# Substitutions in a minibinder against an unannotated Lentimonas protein

The target was an unannotated protein from unclassified Lentimonas, possibly a single domain of it.

Target sequence: MFEKFKNKPSSDDAPRFEPRWKEELHCYYKKHHFLLEFTMGKLGTYFPIESTWKESAPQKLKNDWAYVRDEAEKWSKKNNAGFYVDQTAWIHFYGNN

Starting binder sequence: SSGEFLRRALKKQRILEGVLRAMEEAEADPELLREYREALADFLDVVEEIIRAGGRETEELRFALFLGYRDAAYLIKQFERRAEEAAARQ

Co-folded model of the target and the binder:
């Protein structure tokens, strides 16, 4: 039986963002799942600087920082949340590199 | 390549240690400092585990490093928020 209430990862076309409890913003993009910092200070998304992204991202995503940044900003604005590129912001990618 | 995971962990360690010095120079709230020192100590335990693993990047160690950094980052944001609030009241 399929559950109709769960958000599913999007296709490779654009990232999908889902806020969760515990100050996590879940992102699904190109079959990868990663976490962004959300609502940790001023209400908003705290996106990592490019060097932090490149240190952690799977190889297929290492060059997608600017695109995902821009999409996260669009999502944040659409949801009345701030958007900050922050030097100490964390990111976590699930799964194998 | 080889050793890259450990180098990333040590870079994060240096960031967290630098923030500790900034908190101390700013005379941050003693309870916040105590909590941050504890979070930093926990992070250093993870770095030690990475060293014992020869710098090998496993999912378990990646997650432990993330959690340790996230705990410290939360306290950094609390420090910054309190500093902003104090400045606004002046």
């Amino acid at each position: 039986m399929f559950e109709k209430f769960k958000n599913k990862p999007s296709s490779d076309d654009a990232p999908r963002f889902e806020p969760r409890w515990k100050e996590e913003l879940h992102c699904y993009y190109k079959k990868h799942h990663f976490l962004l910092e959300f609502t940790m200070g001023k209400l908003g998304t705290y996106f990592p600087i490019e060097s932090t992204w490149k240190e952690s991202a799977p190889q297929k995503l290492k060059n997608d920082w600017a695109y995902v940044r821009d999409e996260a900003e669009k999502w944040s604005k659409k949801n009345n949340a701030g958007f900050y590129v922050d030097q100490t912001a964390w990111i976590h990618f699930y799964g194998n590199n | 390549s080889s050793g890259e995971f450990l180098r990333r962990a040590l870079k994060k360690q240096r960031i967290l240690e630098g923030v500790l010095r900034a908190m101390e120079e700013a005379e941050a709230d003693p309870e916040l400092l105590r909590e941050y020192r504890e979070a930093l100590a926990d992070f250093l335990d993870v770095v030690e585990e990475i060293i014992r693993a020869g710098g090998r990047e496993t999912e378990e160690l990646r997650f432990a490093l993330f959690l340790g950094y996230r705990d410290a980052a939360y306290l950094i944001k609390q420090f910054e928020r309190r500093a902003e609030e104090a400045a606004a009241r002046q």

All structures and binding effects here were computed, not measured, and may be mistaken.

## Along the binder's third helix

The first variant was p.Phe66Thr/p.Arg81Lys. Binder Phe66 lay against target Leu35, Trp90 and His92, while Arg81 grazed target Gly41. Edited this way, the binder was predicted to bind less strongly. No reliable pose emerged, plausibly because threonine could not cover the same nonpolar patch, although the two substitutions were not separated.

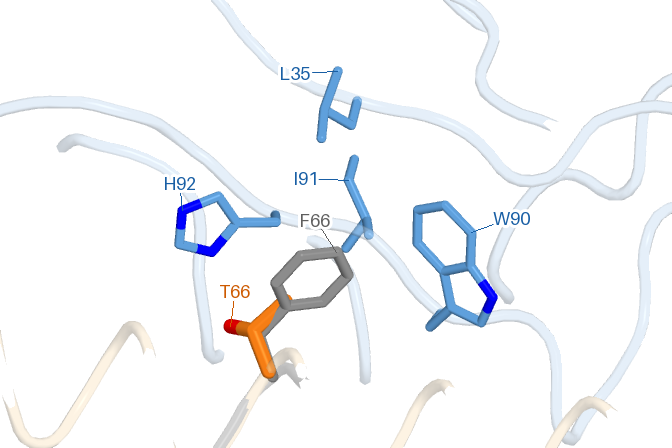
p.Phe66Thr overlaid on the earlier pose near target Leu35, Trp90 and His92, with the old side chain gray, the new one orange and target residues blue. Each close-up shows one of several predicted models, with close polar atoms joined by dashes; the text goes by what most predictions agree on, which may be fewer bonds.

In p.Phe63Trp, the original ring rested on target His92. The takeaway was that predicted binding deteriorated. The complex could not be modelled with confidence, suggesting that a larger ring fitted poorly here.

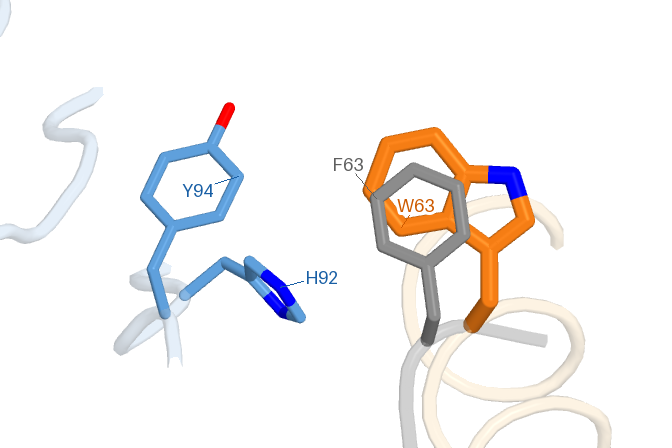
p.Phe63Trp beside target His92 and Tyr94.

Binder Arg70, replaced in p.Arg70Lys, formed a salt bridge with target Glu24 and leaned on Trp90. With this substitution, recognition was expected to improve, and the variant became the current lead. Lysine packed against both target residues and hydrogen-bonded to the backbone of target Lys22. Its slimmer tip may have suited this spot while preserving the positive charge.

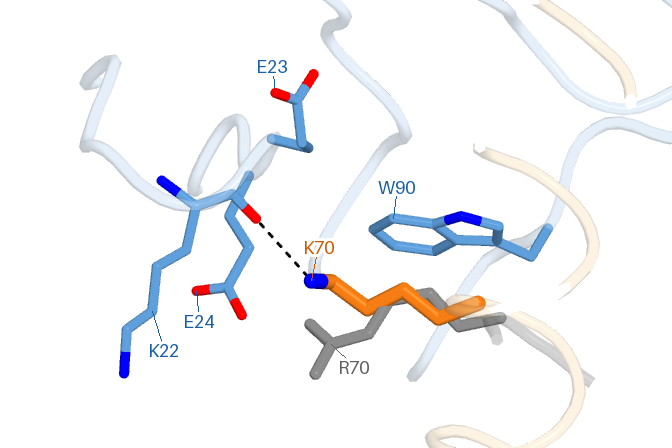
p.Arg70Lys among target Lys22, Glu23, Glu24 and Trp90.

Next came p.Glu25Ala/p.Glu80Lys. Binder Glu25 had no lasting partner on the target, and Glu80 sat near the similarly charged target Asp86. The change seemed to help in the model, and both substitutions were kept. Lys80 formed a salt bridge with Asp86, while Ala25 made no steady contact. Turning repulsion into attraction was the likely explanation, though it was not tested alone.

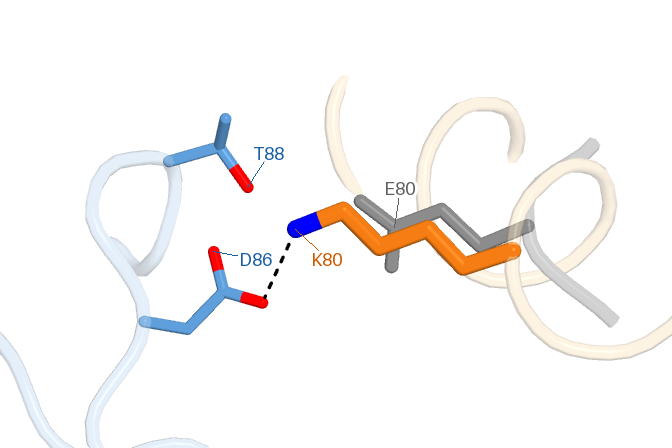
p.Glu80Lys near target Asp86 and Thr88.

## Around target Thr88 and Phe93

In p.Arg62Gln/p.Tyr69Trp/p.Lys70Leu/p.Ala73Ile, binder Arg62 had hydrogen-bonded to the target's Phe93 backbone, and Tyr69 had engaged target Thr88 and Trp90. Lys70 held the contacts just described, and Ala73 brushed target Glu37, Thr88 and Trp90. This binder was predicted to bind far less strongly than the current lead. It had no dependable pose, and either lost charges or added bulk could have been responsible.

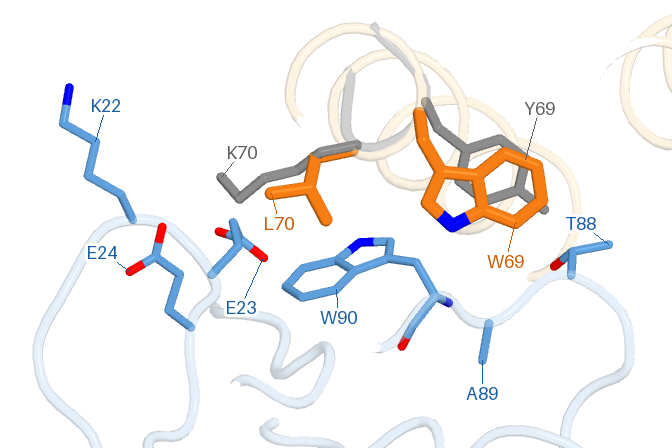
p.Lys70Leu and p.Tyr69Trp overlaid on the earlier pose near target Lys22, Glu24, Thr88 and Trp90.

The variant p.Arg62Glu/p.Lys70Leu/p.Ala73Asn/p.Ile76Val revisited three of those positions and shortened binder Ile76, which lay against target Thr88. The computed result was a large deterioration in binding. Again the binder could not be placed reliably. Both variants had removed the positive charges at 62 and 70, a possible common cause.

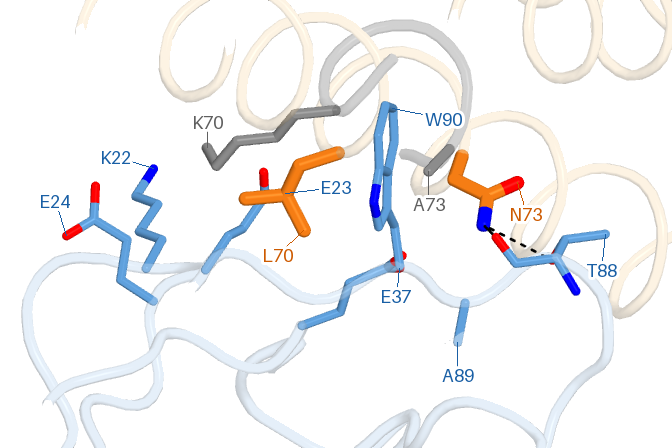
p.Lys70Leu and p.Ala73Asn near target Lys22, Glu24, Glu37 and Trp90.

Before p.Arg8Gln/p.Glu59Leu, binder Arg8 only skimmed target Glu55, and Glu59 had no steady contact. Once both were replaced, predicted recognition declined. The contacts were essentially unchanged and did not explain the result, although a weaker attraction to Glu55 was possible.

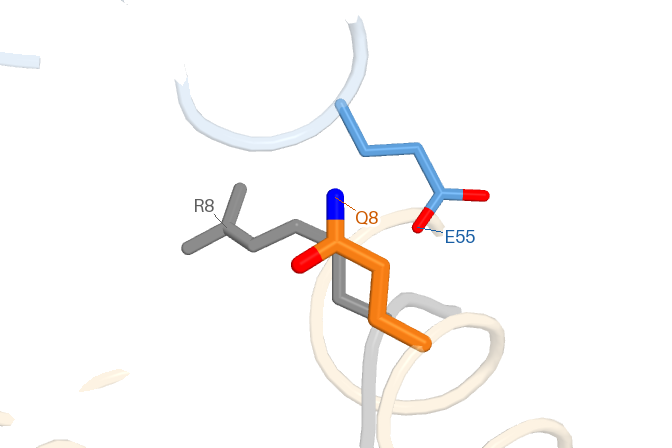
p.Arg8Gln beside target Glu55.

In p.Phe43His/p.Ile51Val/p.Arg62Lys/p.Lys77Arg, the first two positions lay on the binder's second helix without steady target contacts. Arg62 bonded to the target's Phe93 backbone, while Lys77 paired with target Glu37, lay against Tyr46 and hydrogen-bonded to Thr88. The combination appeared to help predicted binding and became the current lead. Arg77 retained those interactions, and Lys62 kept its bond while adding packing on target His92 and a bond to the Gly95 backbone. That richer attachment may have mattered, but no single substitution could be credited.

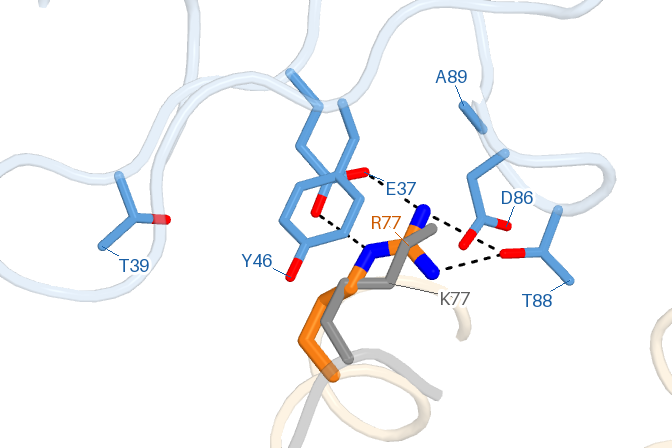
p.Lys77Arg among target Glu37, Tyr46, Asp86 and Thr88.

The substitution p.Tyr69Gly removed a binder ring that packed against target Thr88 and Trp90, along with a hydrogen bond to the Thr88 backbone. Binding was predicted to be much weaker. Glycine made no steady contact, binder Ile15 lost target Thr88, and Lys70 lost its packing and a salt bridge with target Glu24. New contacts arose elsewhere, including binder Lys12 on target Trp90 and Glu59 on target Tyr94. The tyrosine therefore seemed to hold the interface in register, and glycine may also have loosened the helix.

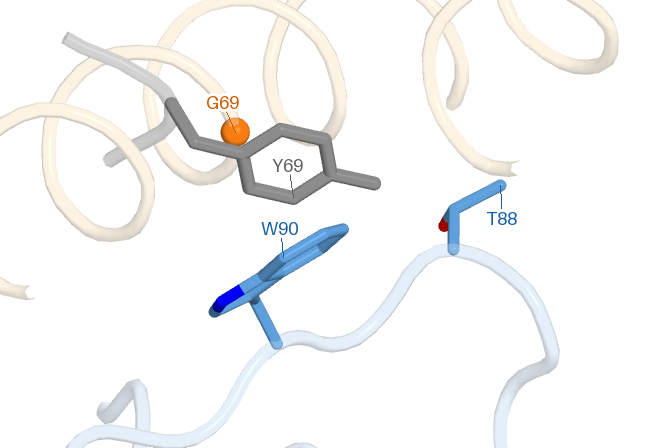
p.Tyr69Gly beside target Thr88 and Trp90.

## Around target Glu55 and His92

The variant p.Lys11Ser/p.Lys62Ser/p.Lys70Ala/p.Tyr74Lys altered four binder residues. Lys11 paired with target Glu55, Lys62 bonded to the target's Phe93 and Gly95 backbone, Lys70 bridged to target Glu24, and Tyr74 rested on target Glu23. The upshot was a steep fall in predicted binding. No credible pose remained, probably because short side chains could not reach the partners of three lysines.

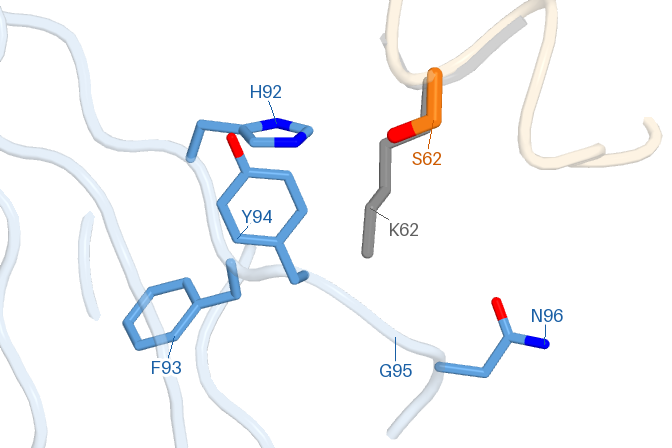
p.Lys62Ser overlaid on the earlier pose near target His92, Phe93 and Gly95.

In p.Arg8Lys/p.Phe66His, binder Arg8 had packed against target Glu55, and Phe66 against target Leu35, Trp90 and His92. With these substitutions, recognition was expected to deteriorate sharply. The model gave no trustworthy pose. Histidine preserved a ring, but perhaps one too small and polar for this patch.

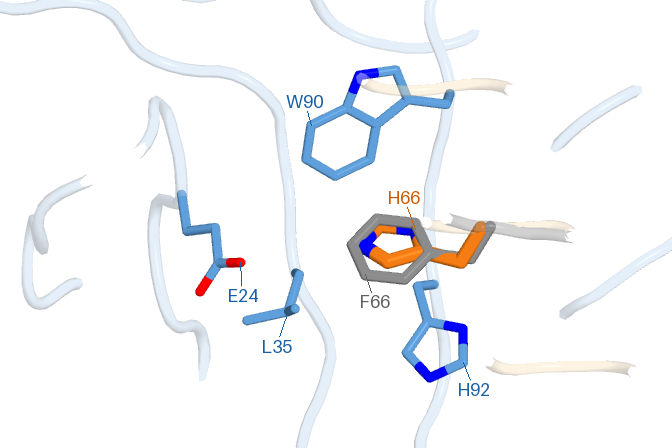
p.Phe66His overlaid on the earlier pose near target Leu35, Trp90 and His92.

The same two residues, with the same contacts, were replaced in p.Arg8Tyr/p.Phe66Leu. The change seemed to hurt predicted binding badly, again leaving no reliable pose. Leucine is nonpolar but lacks a flat aromatic face. Together, the variants at 66 suggested a need for phenylalanine's shape, although each carried a second substitution.

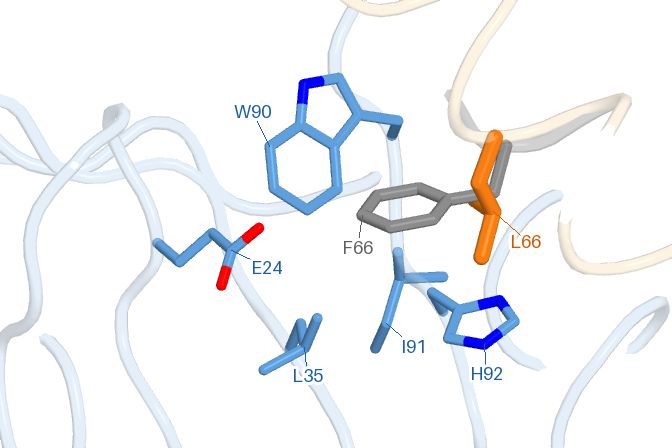
p.Phe66Leu overlaid on the earlier pose near target Leu35, Trp90 and His92.

Before p.Arg7Ala/p.Phe63Glu, binder Arg7 had no steady contact, and Phe63 by now only grazed target His92. The edited binder was predicted to bind more strongly and became the current lead. Glu63 hydrogen-bonded to His92, while Ala7 stayed out of contact. Given the earlier tryptophan result, position 63 seemed better suited to a polar partner than a large ring, though a contribution from Ala7 could not be excluded.

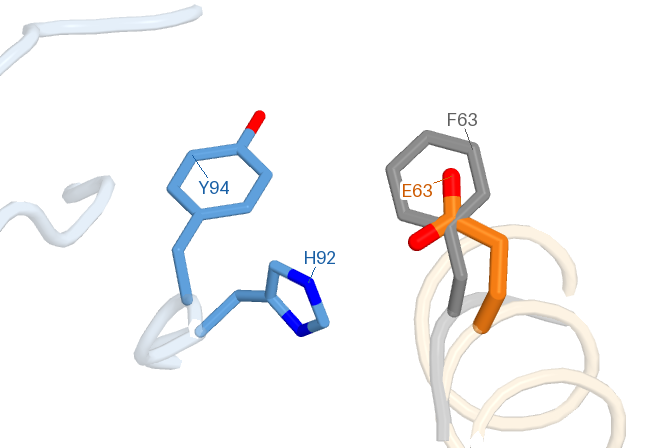
p.Phe63Glu beside target His92 and Tyr94.

## The target's acidic residues and their neighbors

In p.Lys70Gln/p.Lys80Arg, binder Lys70 had engaged target Lys22, Glu24 and Trp90, and Lys80 had paired with target Asp86. The computed verdict was that binding deteriorated. Arg80 kept its salt bridge, and Gln70 stayed on Trp90 but offered Glu24 only a hydrogen bond and no longer bonded to Lys22. Binder Glu84 also lost a salt bridge with target Lys42. Either lost charge pair could have contributed.

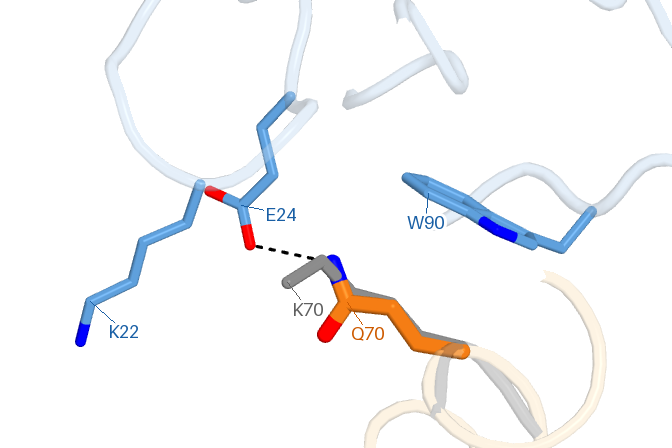
p.Lys70Gln near target Lys22, Glu24 and Trp90.

The substitution p.Ala73Ser added a hydroxyl to a binder residue lightly touching target Glu37 and Trp90. Predicted recognition worsened. Serine did hydrogen-bond to Glu37, but that bond may not have repaid the cost of shedding water or of losing alanine's strong helical preference.

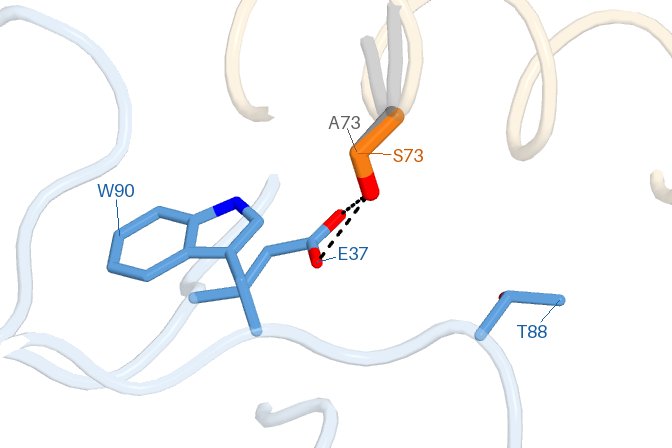
p.Ala73Ser near target Glu37, Thr88 and Trp90.

In p.Ile15Met/p.Lys70Leu, binder Ile15 had rested on target Thr88, and Lys70 had engaged target Lys22, Glu24 and Trp90. The pair appeared to hurt greatly in the model. Met15 still touched Thr88, but Leu70 retained only Trp90. Binder Arg77 gained a bond to the target's Thr88 backbone, while Lys11 lost one to target Ser51. Nonpolar packing at 70 apparently could not replace lysine's polar contacts.

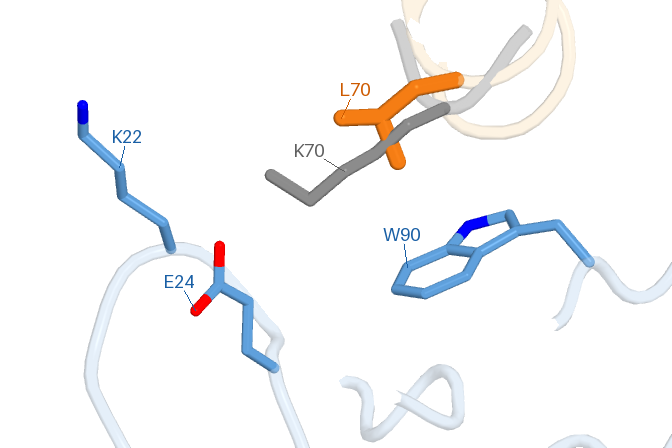
p.Lys70Leu near target Lys22, Glu24 and Trp90.

Before p.Lys11Leu/p.Ile76Arg, binder Lys11 bonded to target Ser51 and Glu55, and Ile76 lay against target Thr88. This variant was predicted to bind far more weakly. No convincing pose was found, perhaps because a charge pair had been removed and a long charged residue placed at a nonpolar contact.

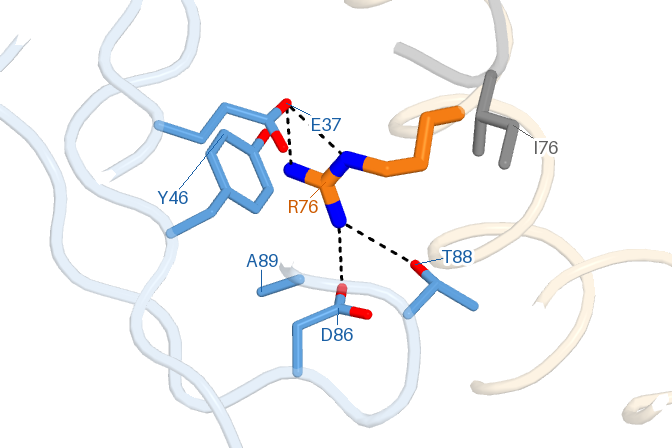
p.Ile76Arg near target Glu37, Tyr46, Asp86 and Thr88.

The variant p.Arg81Glu/p.Arg82Glu reversed two binder charges. Arg81 grazed target Lys42, and Arg82 had no steady contact. Computed binding improved, and both substitutions entered the current lead. The contacts were unchanged and gave no direct explanation, though negative charge near Lys42 may have been favorable at a distance.

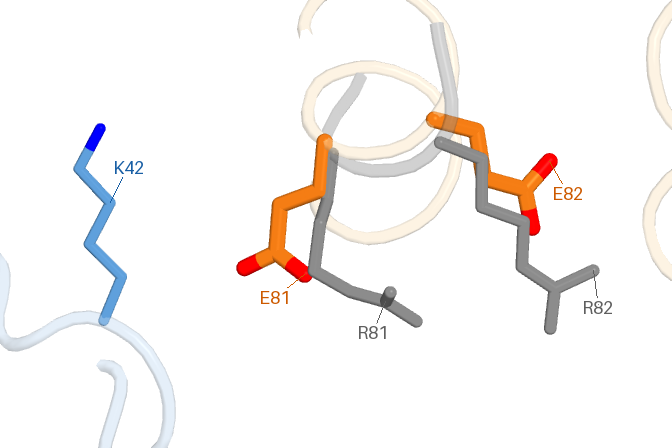
p.Arg81Glu and p.Arg82Glu shown with target Lys42.

In p.Lys62Ile/p.Tyr69Glu, binder Lys62 had held target His92, Phe93 and Gly95, and Tyr69 had covered target Thr88 and Trp90. With both replaced, recognition was expected to deteriorate greatly. Ile62 made no steady contact, and Glu69 merely brushed Trp90. Binder Ile15 and Lys70 lost their packing on target Thr88 and Glu24, respectively, as they had with glycine at 69, again suggesting that the tyrosine supported neighboring contacts.

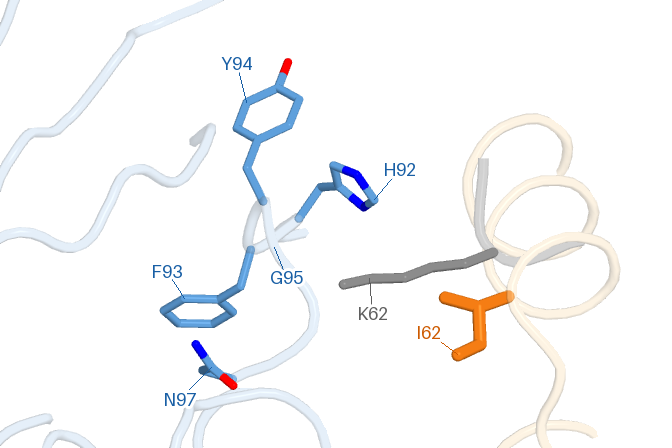
p.Lys62Ile near target His92, Phe93 and Gly95.

## The interface as a whole

The best design was the lead established by p.Arg81Glu/p.Arg82Glu. It also carried p.Arg7Ala/p.Glu25Ala/p.Phe43His/p.Ile51Val/p.Arg62Lys/p.Phe63Glu/p.Arg70Lys/p.Lys77Arg/p.Glu80Lys. It was predicted to bind far better than the starting binder, with a confidently modelled interface.

Final binder sequence: SSGEFLARALKKQRILEGVLRAMEAAEADPELLREYREALADHLDVVEEIVRAGGRETEELKEALFLGYKDAAYLIRQFKEEAEEAAARQ

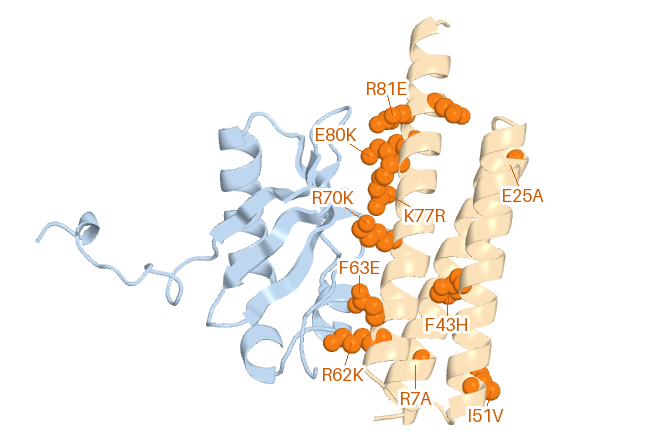
The final complex, with the target pale blue, the binder pale orange and side chains that differ from the start as orange spheres.

The predictions favored an aromatic center on the binder's third helix, with Phe66 against target Leu35, Trp90 and His92, and Tyr69 against target Thr88 and Trp90. Binder Ile15 and Ile76 added nonpolar packing on Thr88, and alanine was preferred to serine at 73.

Around that center, they favored long, positively charged binder side chains: Lys62 at the target's Phe93 and Gly95 backbone, Lys70 at target Lys22 and Glu24, Arg77 at target Glu37, and Arg8 and Lys11 at target Glu55. Binder Lys80 first paired with target Asp86, but in the final model hydrogen-bonded to target Tyr46. Glutamate was accommodated at binder positions 63, 81 and 82, although the bond from Glu63 to target His92 was not among the final contacts.

The models argued against replacing either central ring, enlarging the ring at 63, placing negative charge beside target Asp86, or removing the positive charges at 11, 62 and 70. Of these cautions, only those against tryptophan at 63 and glycine at 69 rested on single substitutions; the others were inferred from combinations.